# Designing an antibody Fv against an archaeal DUF2110 family protein

Target sequence: MFPPTTDYTSIPCRVVLEGNPLGPNMDDTTREVRRWVEHEFGEVPEDISVWAEEDEIVQVLIRLSDKVVISDLTWQDEEILEEASLVIRLSNWKPNSIQTRRMPDGLVRFKHRSNEIMLAAKVRAPEWAAALLEEWLMSMKGREIVPKGRAHQISDLKRRRDKLSKTLEQADLASIRGELKIIENRLNSADDRLSGKKA

Starting Fv, numbered sequentially along each chain: VH: EVKLVESGGGLVQPGGSLTLSCATSGFTFSKYKMYWVRQTPEKRLEWVAYIKGYNDNKYYSDAVKGRFTISRDNAKNTLFLQMSRLKSEDTAVYYCARLLSTRFDYWGQGTSVTVSS VL: DVVMTQTPLSLPVSLGDQASISCRSSQSLLYSDGDDVLHWYLQKPGQSPKLLIYKVSKRFSGVPDRFSGSGSGTDFTLKISRVEAEDLGVYFCSQSLIPNKITFGGGTKLEIK

The predicted pose of the binder on its target:
Amino acid sequence: MFPPTTDYTSIPCRVVLEGNPLGPNMDDTTREVRRWVEHEFGEVPEDISVWAEEDEIVQVLIRLSDKVVISDLTWQDEEILEEASLVIRLSNWKPNSIQTRRMPDGLVRFKHRSNEIMLAAKVRAPEWAAALLEEWLMSMKGREIVPKGRAHQISDLKRRRDKLSKTLEQADLASIRGELKIIENRLNSADDRLSGKKA
Amino acid sequence: EVKLVESGGGLVQPGGSLTLSCATSGFTFSKYKMYWVRQTPEKRLEWVAYIKGYNDNKYYSDAVKGRFTISRDNAKNTLFLQMSRLKSEDTAVYYCARLLSTRFDYWGQGTSVTVSS
Amino acid sequence: DVVMTQTPLSLPVSLGDQASISCRSSQSLLYSDGDDVLHWYLQKPGQSPKLLIYKVSKRFSGVPDRFSGSGSGTDFTLKISRVEAEDLGVYFCSQSLIPNKITFGGGTKLEIK
């Protein structure tokens, strides 16, 4: 039986179970984490949740197209550096298989199959993070059940582009403009493959 | 002061093996992705391999996959490149480089590897 | 693979001249907020490469303000407003779009006429 040792007085006021917005109101930490994710994984994250930010440590939950990630990151020279990550691919995931435990030394362990990550997060309930990760994985599994052709995928990207363009028109934020650019690049790649151009 | 010092280069026959080392100091070695980057006799720069700081995730260019092994000893702040089945195309100066975000902010002085009969 | 093409291959100059070096990528280097992963390195004679300009236009620590970088997408330029003797060497551009696919340009040698 593990005692609750959570100290909620040290949690940043922006601690959220759901992902942080990736739109006009994206804060600076989420922006830099998104940039790191795009470079590291080669795709725009569908969602990011900053689980904890304390001192120079940033602990994040990341939703990608076919996997989720929990990462322990640090600020170094105004850049985000990866300390460790636990990657959970949809193809390797079964419901309720993400295990969490607050260890006697105060560290939090996230475990999936033979892989784990140990975090120095003292104040946040790890089962909340695991629940979000599994909710994201379940949502991805639902998308696999519905067949998606190339035309449907292009239509989805066009809808996302139109939504972001409308939001940018209303908010005039630079971060939305950047997300539109990534979507346009993906659409151009799809159009090139349809026209027979070699990538 | 960040310092990277390569060693272990030399002359080797085709098919031979060689292990390069890179001693580091002046930074928290375990926090950084570390690369081997080589410069051919034609002065072209090519990445060779890289390794993350916290696990065994290792990545190789197509030119060296299956022949080279990158490793690190975080307790000794040392990066390694184990090269086997060397070819004449592997002749180069080999640099140890630290990656900060997307850029190589510090490079060692290089160690020369020559593969010839 | 992203091919980085530098022009010219050799650039003879007189001291005090303005110099301009071009780097072109085979695909766009932009990410969502306009940050490029295009960097410039200088290899002085007998030395290893050293970081000069990162993210297109940002000068690394200790780099004089006579060096400037510009460009976007696929076309990038490094300019030196007044070439000094310590600027001589080979300039390389690089792209770091994906960590296991970093590529470099072929280099531009800056040398005295």

All structures and binding outcomes here are computed predictions, with no affinity measurements behind them.

## VH K31Q and VH K33R

With VH K31Q and VH K33R in CDR-H1, the design ranks far worse than the starting Fv, which remains the working design. Originally, VH K31 packs against target E83 and forms a salt bridge with it, while VH K33 pairs with target E40. The new complex cannot be modelled reliably. Glutamine gives up a charge suited to this acidic surface, but either replacement could be responsible.

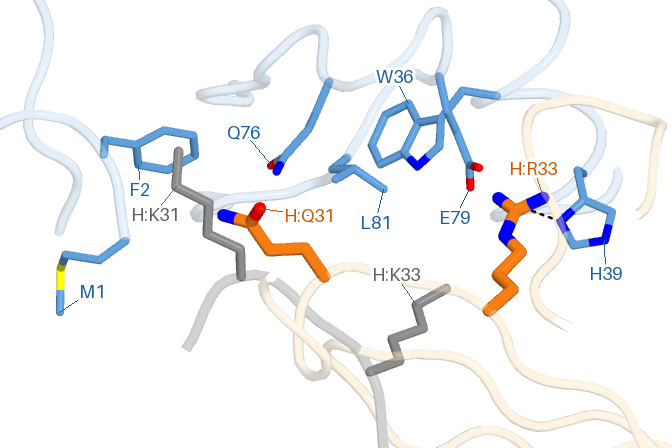
VH K31Q and VH K33R with target residues including H39, E79 and L81; old side chains are gray, new ones orange and target residues blue. Here and below, any dashes link polar atoms that lie close in one sampled model; the text follows the consensus of the predictions, so the two can differ.

## VH L99Y and VL L97F

Predicted binding is stronger with VH L99Y and VL L97F, so this becomes the working design. In CDR-H3, leucine has no stable contact, whereas VH Y99 packs against and hydrogen-bonds to H39 on the target helix. In CDR-L3, a glancing contact with that histidine becomes a backbone hydrogen bond. VH S101 and VL Y31 also gain hydrogen bonds to it. Tyrosine's ring and hydroxyl suit histidine, though the replacements' separate contributions are unknown.

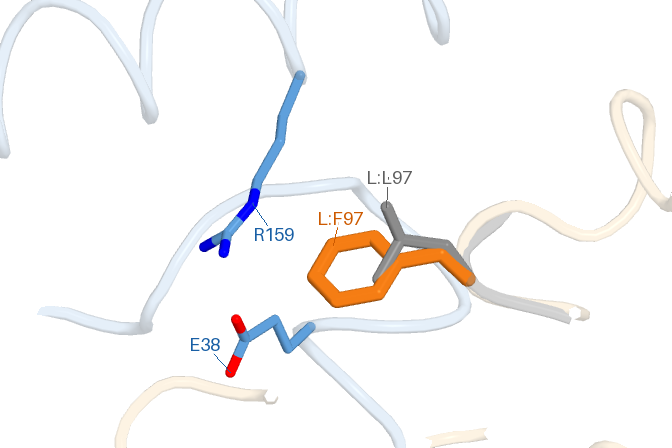
VL L97F with target E38 and R159, the old binder superimposed on the new pose.

## VL Y31W and VL F97I

Combining VL Y31W and VL F97I scores below the working design, and neither is kept. In CDR-L1, tyrosine packs against target E38 and H39 and hydrogen-bonds to the latter. Tryptophan lies against target R35 and H39 without that bond. VL I97 retains the backbone bond to target H39, so the missing tyrosine hydroxyl is a plausible cause.

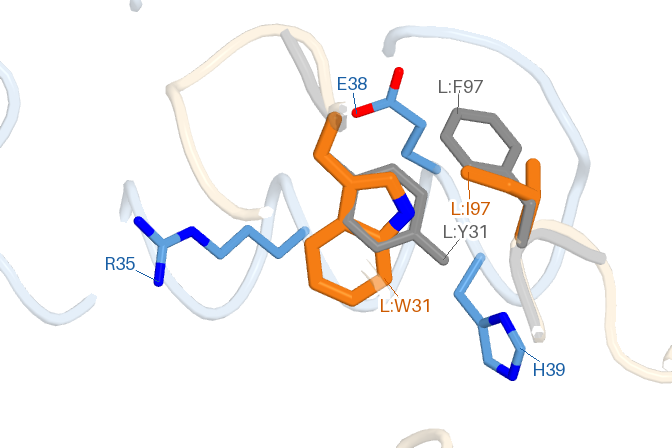
VL Y31W and VL F97I with target R35, E38 and H39, the old binder overlaid on the new pose.

## VH K52R and VH Y54L

The CDR-H2 replacements VH K52R and VH Y54L make predicted binding much weaker and are dropped. Arginine preserves the lysine's salt bridges to target E40 and E82. VH Y54, however, hydrogen-bonds to target E82 and lies along the strand from E82 to S85, while leucine only grazes target E83. Losing that broad contact probably matters more.

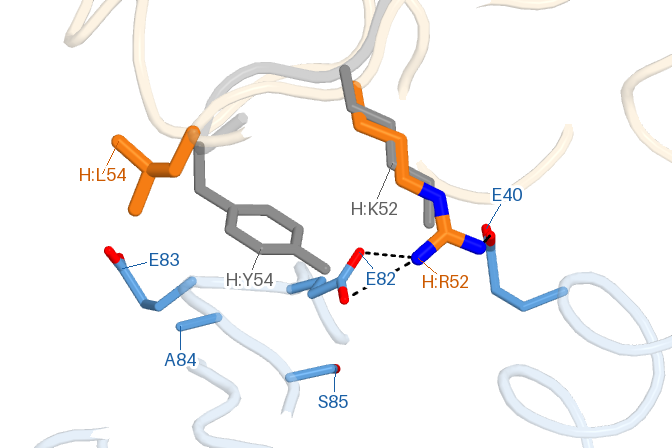
VH Y54L and VH K52R with target E40 and E82 through S85.

## VH Y32F and VL I98L

VH Y32F with VL I98L ranks better, and both enter the working design. In CDR-H1, phenylalanine keeps the tyrosine's packing against target L81 and adds Q76, suggesting that a nonpolar ring is enough here. In CDR-L3, isoleucine's packing against target G42 gives way to faint contacts with target E38, H39 and G42, which offer no clear explanation for a gain.

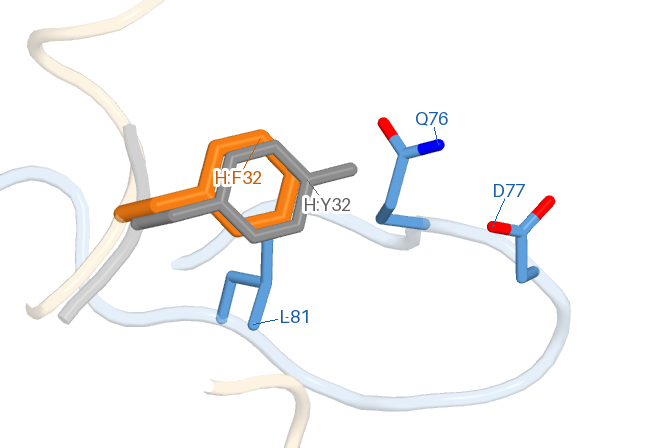
VH Y32F with target Q76, D77 and L81.

## VL F97L and VL P99G

The design carrying VL F97L and VL P99G ranks worse and is set aside. Restoring leucine leaves the backbone hydrogen bond to target H39 intact, so that bond does not require phenylalanine. Glycine loses most of the proline's packing against the same histidine and may also loosen CDR-L3.

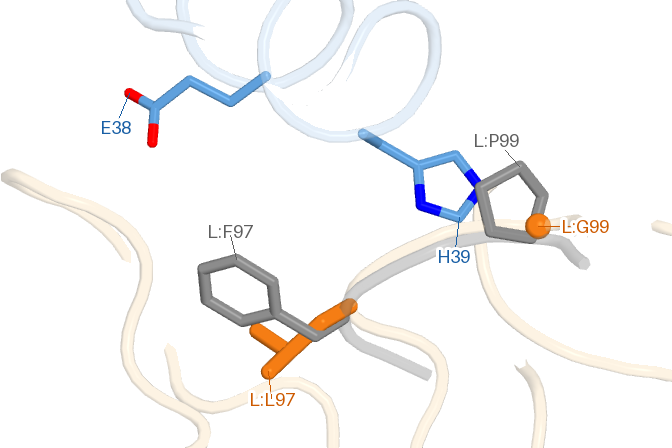
VL F97L and VL P99G with target E38 and H39.

## VH K33R and VL V37S

Predicted binding is essentially unchanged by VH K33R and VL V37S, so the working design stands. The longer arginine keeps the salt bridge to target E40 and also reaches E82, but VH Y99 stops packing against target H39. Neither residue at VL 37, in CDR-L1, makes a lasting contact. Arginine's tolerance here casts suspicion on VH K31Q in the first design, although the background differs.

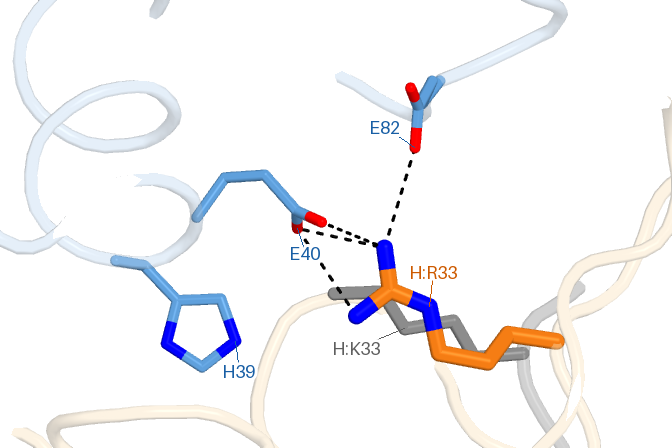
VH K33R with target H39, E40 and E82.

## VH F32N and VH S101Q

With VH F32N and VH S101Q, the design scores far below the working design and is discarded. Asparagine loses the ring's packing against target Q76 and only brushes L81. In CDR-H3, glutamine keeps the backbone bond to target H39 but loses serine's hydrogen bond and packing with target E79. VH R103 stops packing there too. A poorer hydrophobic match and an oversized replacement for serine may both contribute.

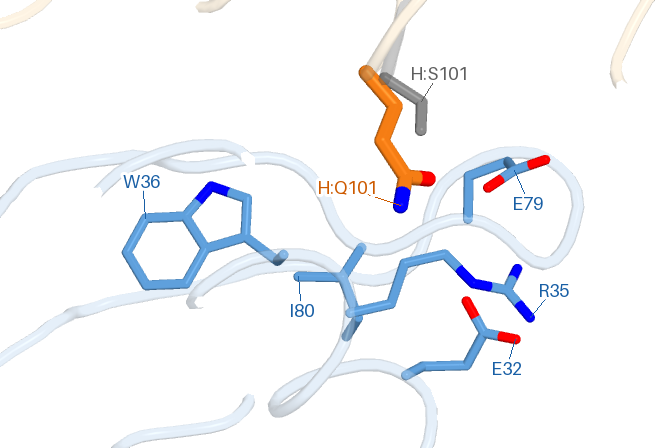
VH S101Q with target R35, W36, E79 and I80, the old binder superimposed on the new pose.

## VL Y31K and VL S96T

VL Y31K plus VL S96T ranks far worse, and neither carries forward. Lysine still packs against target E38 and H39 and bonds to the E38 backbone, but lacks tyrosine's hydrogen bond to H39 and packing against R35. Its positive charge may also sit poorly near that arginine. Elsewhere, VL K55 loses its salt bridge to target E79. In CDR-L3, threonine preserves serine's backbone bond to target H39, making lysine the likelier cause.

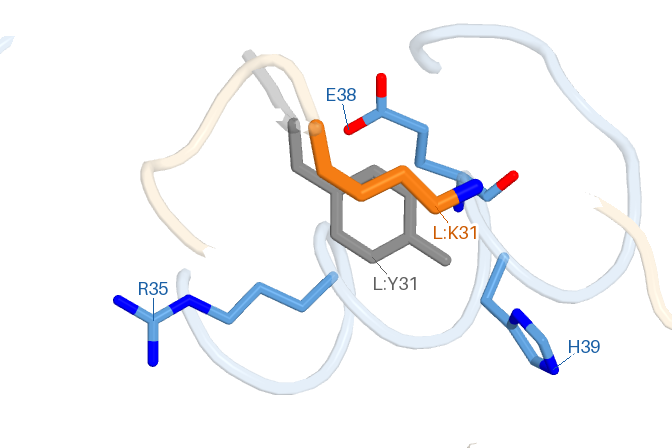
VL Y31K with target R35, E38 and H39.

## VH K33R and VL P99T

Pairing VH K33R with VL P99T scores about level with the working design, which is retained. Arginine again bridges target E40 and E82. Threonine keeps proline's packing against target H39, adds E40, and, unlike proline, has a backbone NH available; a hydrogen bond to the H39 backbone appears. These gains may be offset as VH F32 loses contact with target Q76 and L81, and VH L100 with E79.

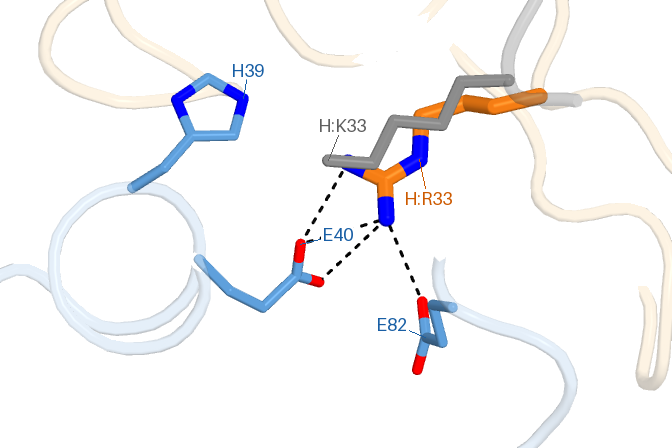
VH K33R with target H39, E40 and E82.

## VH Y54N and VL S32D

Predicted binding is weaker with VH Y54N and VL S32D, so both are left behind. Asparagine keeps none of the tyrosine's hold on the target's E82 to S85 strand. In CDR-L1, aspartate trades serine's side-chain hydrogen bonds to target R34 and E38 for a salt bridge to R34 and packing against R34 and V44. That charge pairing looks sensible but apparently cannot make up for the losses.

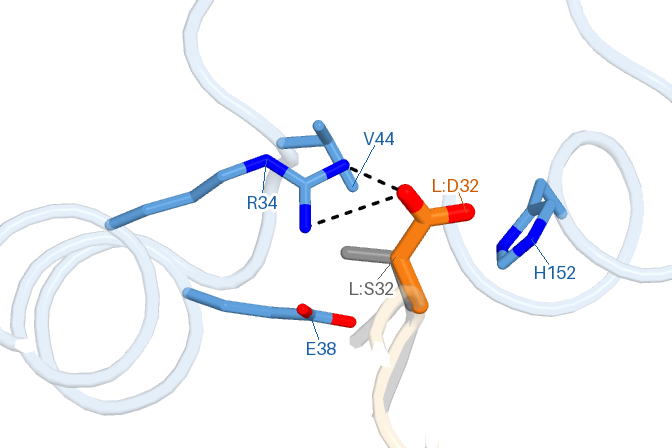
VL S32D with target R34, E38 and V44, the old binder overlaid on the new pose.

## VH F32E and VL S32Y

Introducing VH F32E and VL S32Y gives a design that ranks far worse and is not adopted. Glutamate, a poor match for a leucine on an acidic strand, loses the contacts with target Q76 and L81. Tyrosine hydrogen-bonds to target R34 and packs against R34, R35 and E38, but loses serine's bonds to E38. The pose shifts, costing VH Y54 and VH Y99 some contacts. Either the new charge or the added bulk could drive this.

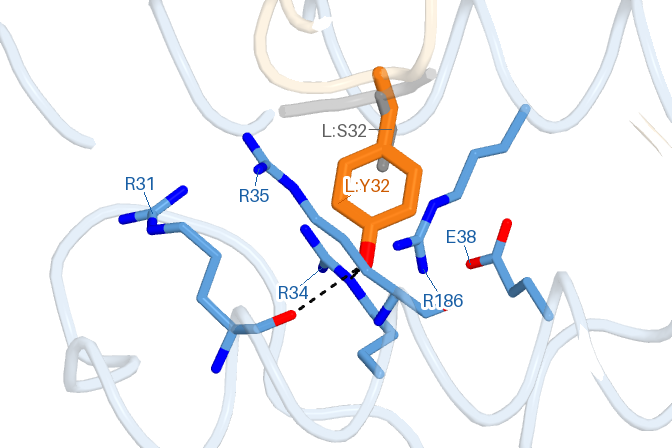
VL S32Y with target R31, R34, R35 and E38, the old binder superimposed on the new pose.

## VL D33P and VL V37S

VL D33P with VL V37S scores above the working design and takes its place. In CDR-L1, aspartate's salt bridge to target R35 gives way to proline packing against target M26, R31 and R34. VL D35 also releases target R35, which now hydrogen-bonds to VH S101, and VL F97 gains packing against target E38. VL S37 still makes no stable contact and appeared in an earlier neutral pair. Proline is therefore the likelier contributor, perhaps by stiffening the loop and offering a nonpolar surface.

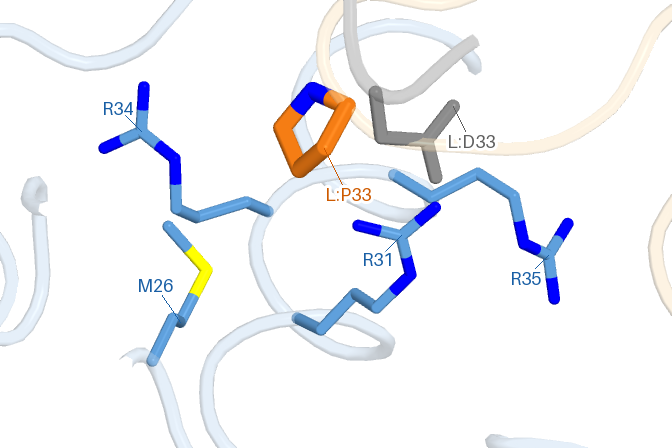
VL D33P with target M26, R31, R34 and R35.

## VH K33Y and VH T102Y

With VH K33Y and VH T102Y, the design ranks about the same, and neither is taken up. VH Y33 exchanges the salt bridge to target E40 for packing there and hydrogen bonds to E40 and E82. In CDR-H3, VH Y102 extends threonine's packing from target H39 to R35 and E79, and bonds to the W36 backbone. Neighbouring VH S101 gains a bond to the target I80 backbone but loses those to R35 and E79, so the changes may cancel.

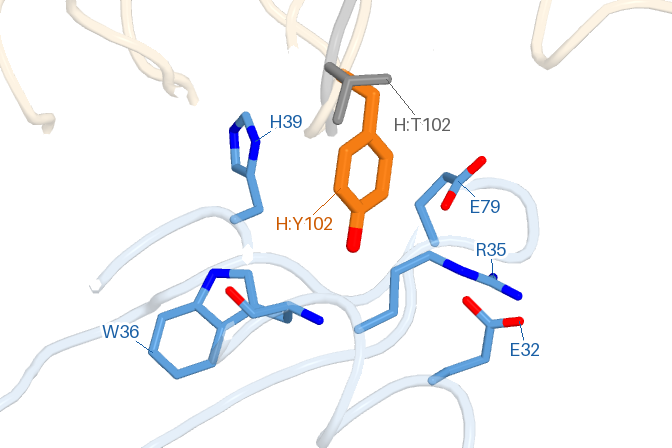
VH T102Y with target R35, W36, H39 and E79.

## VH Y54T and VL Y31D

VH Y54T together with VL Y31D scores below the working design, and both are dropped. Threonine has no stable contact with the strand that VH Y54 covers. Aspartate forms a salt bridge to target R35 but gives up the ring's packing along the helix and its hydrogen bond to target H39. Both losses fit the earlier replacements of these tyrosines.

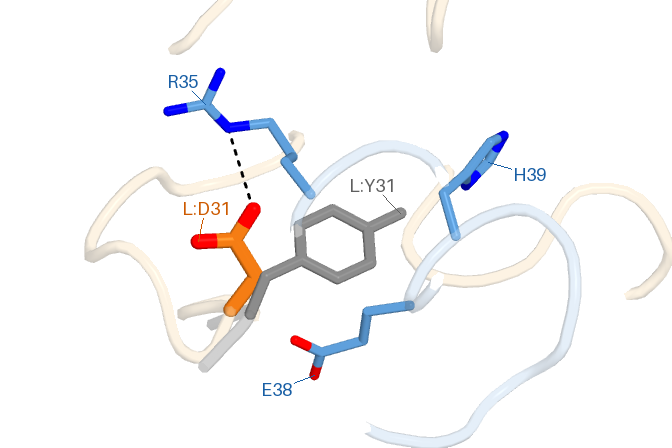
VL Y31D with target R35, E38 and H39.

## The resulting Fv

The best design carries VH Y32F and L99Y, with VL D33P, V37S, L97F and I98L. It ranks far better than the start, and its interface is predicted with confidence.

Final sequence: VH: EVKLVESGGGLVQPGGSLTLSCATSGFTFSKFKMYWVRQTPEKRLEWVAYIKGYNDNKYYSDAVKGRFTISRDNAKNTLFLQMSRLKSEDTAVYYCARYLSTRFDYWGQGTSVTVSS VL: DVVMTQTPLSLPVSLGDQASISCRSSQSLLYSPGDDSLHWYLQKPGQSPKLLIYKVSKRFSGVPDRFSGSGSGTDFTLKISRVEAEDLGVYFCSQSFLPNKITFGGGTKLEIK

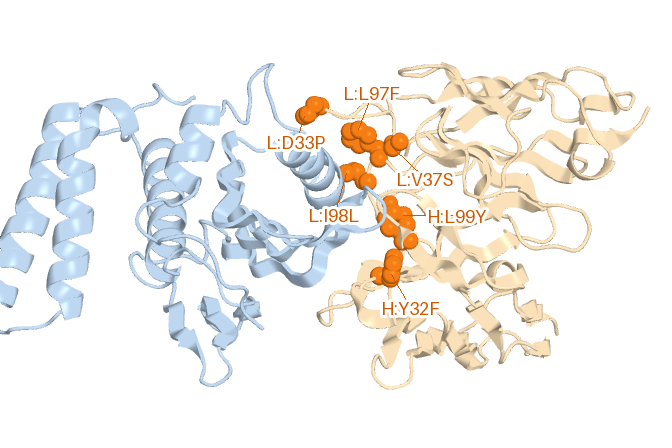
The whole final complex, with the target pale blue, the binder pale orange and side chains that differ from the start as orange spheres.

## What this target wants

Because the replacements come in pairs, preferences at single positions are inferences. On the target helix, the predictions favor surrounding H39 with tyrosines at VL 31 and VH 99, backbone hydrogen bonds from VH S101, VL S96 and VL F97, and packing from VH T102 and proline or threonine at VL 99. Nearby, they favor a small serine at VL 32 and proline at VL 33.

On the target strands, they favor tyrosine at VH 54 along E82 to S85, and phenylalanine at VH 32 against L81. Positive charges complement the target's glutamates: VH K31 with E83, VH K52 with E40 and E82, and VH R103 and VL K55 with E79. VH 33, facing target E40, appears to accept lysine, arginine or tyrosine.

The predictions argue against replacing VH Y54 or VL Y31, putting asparagine or glutamate at VH 32, enlarging VH S101, or using glycine at VL 99. They also discourage trading aromatic packing for extra salt bridges, since the designs that add a charge pair while losing a ring rank worse.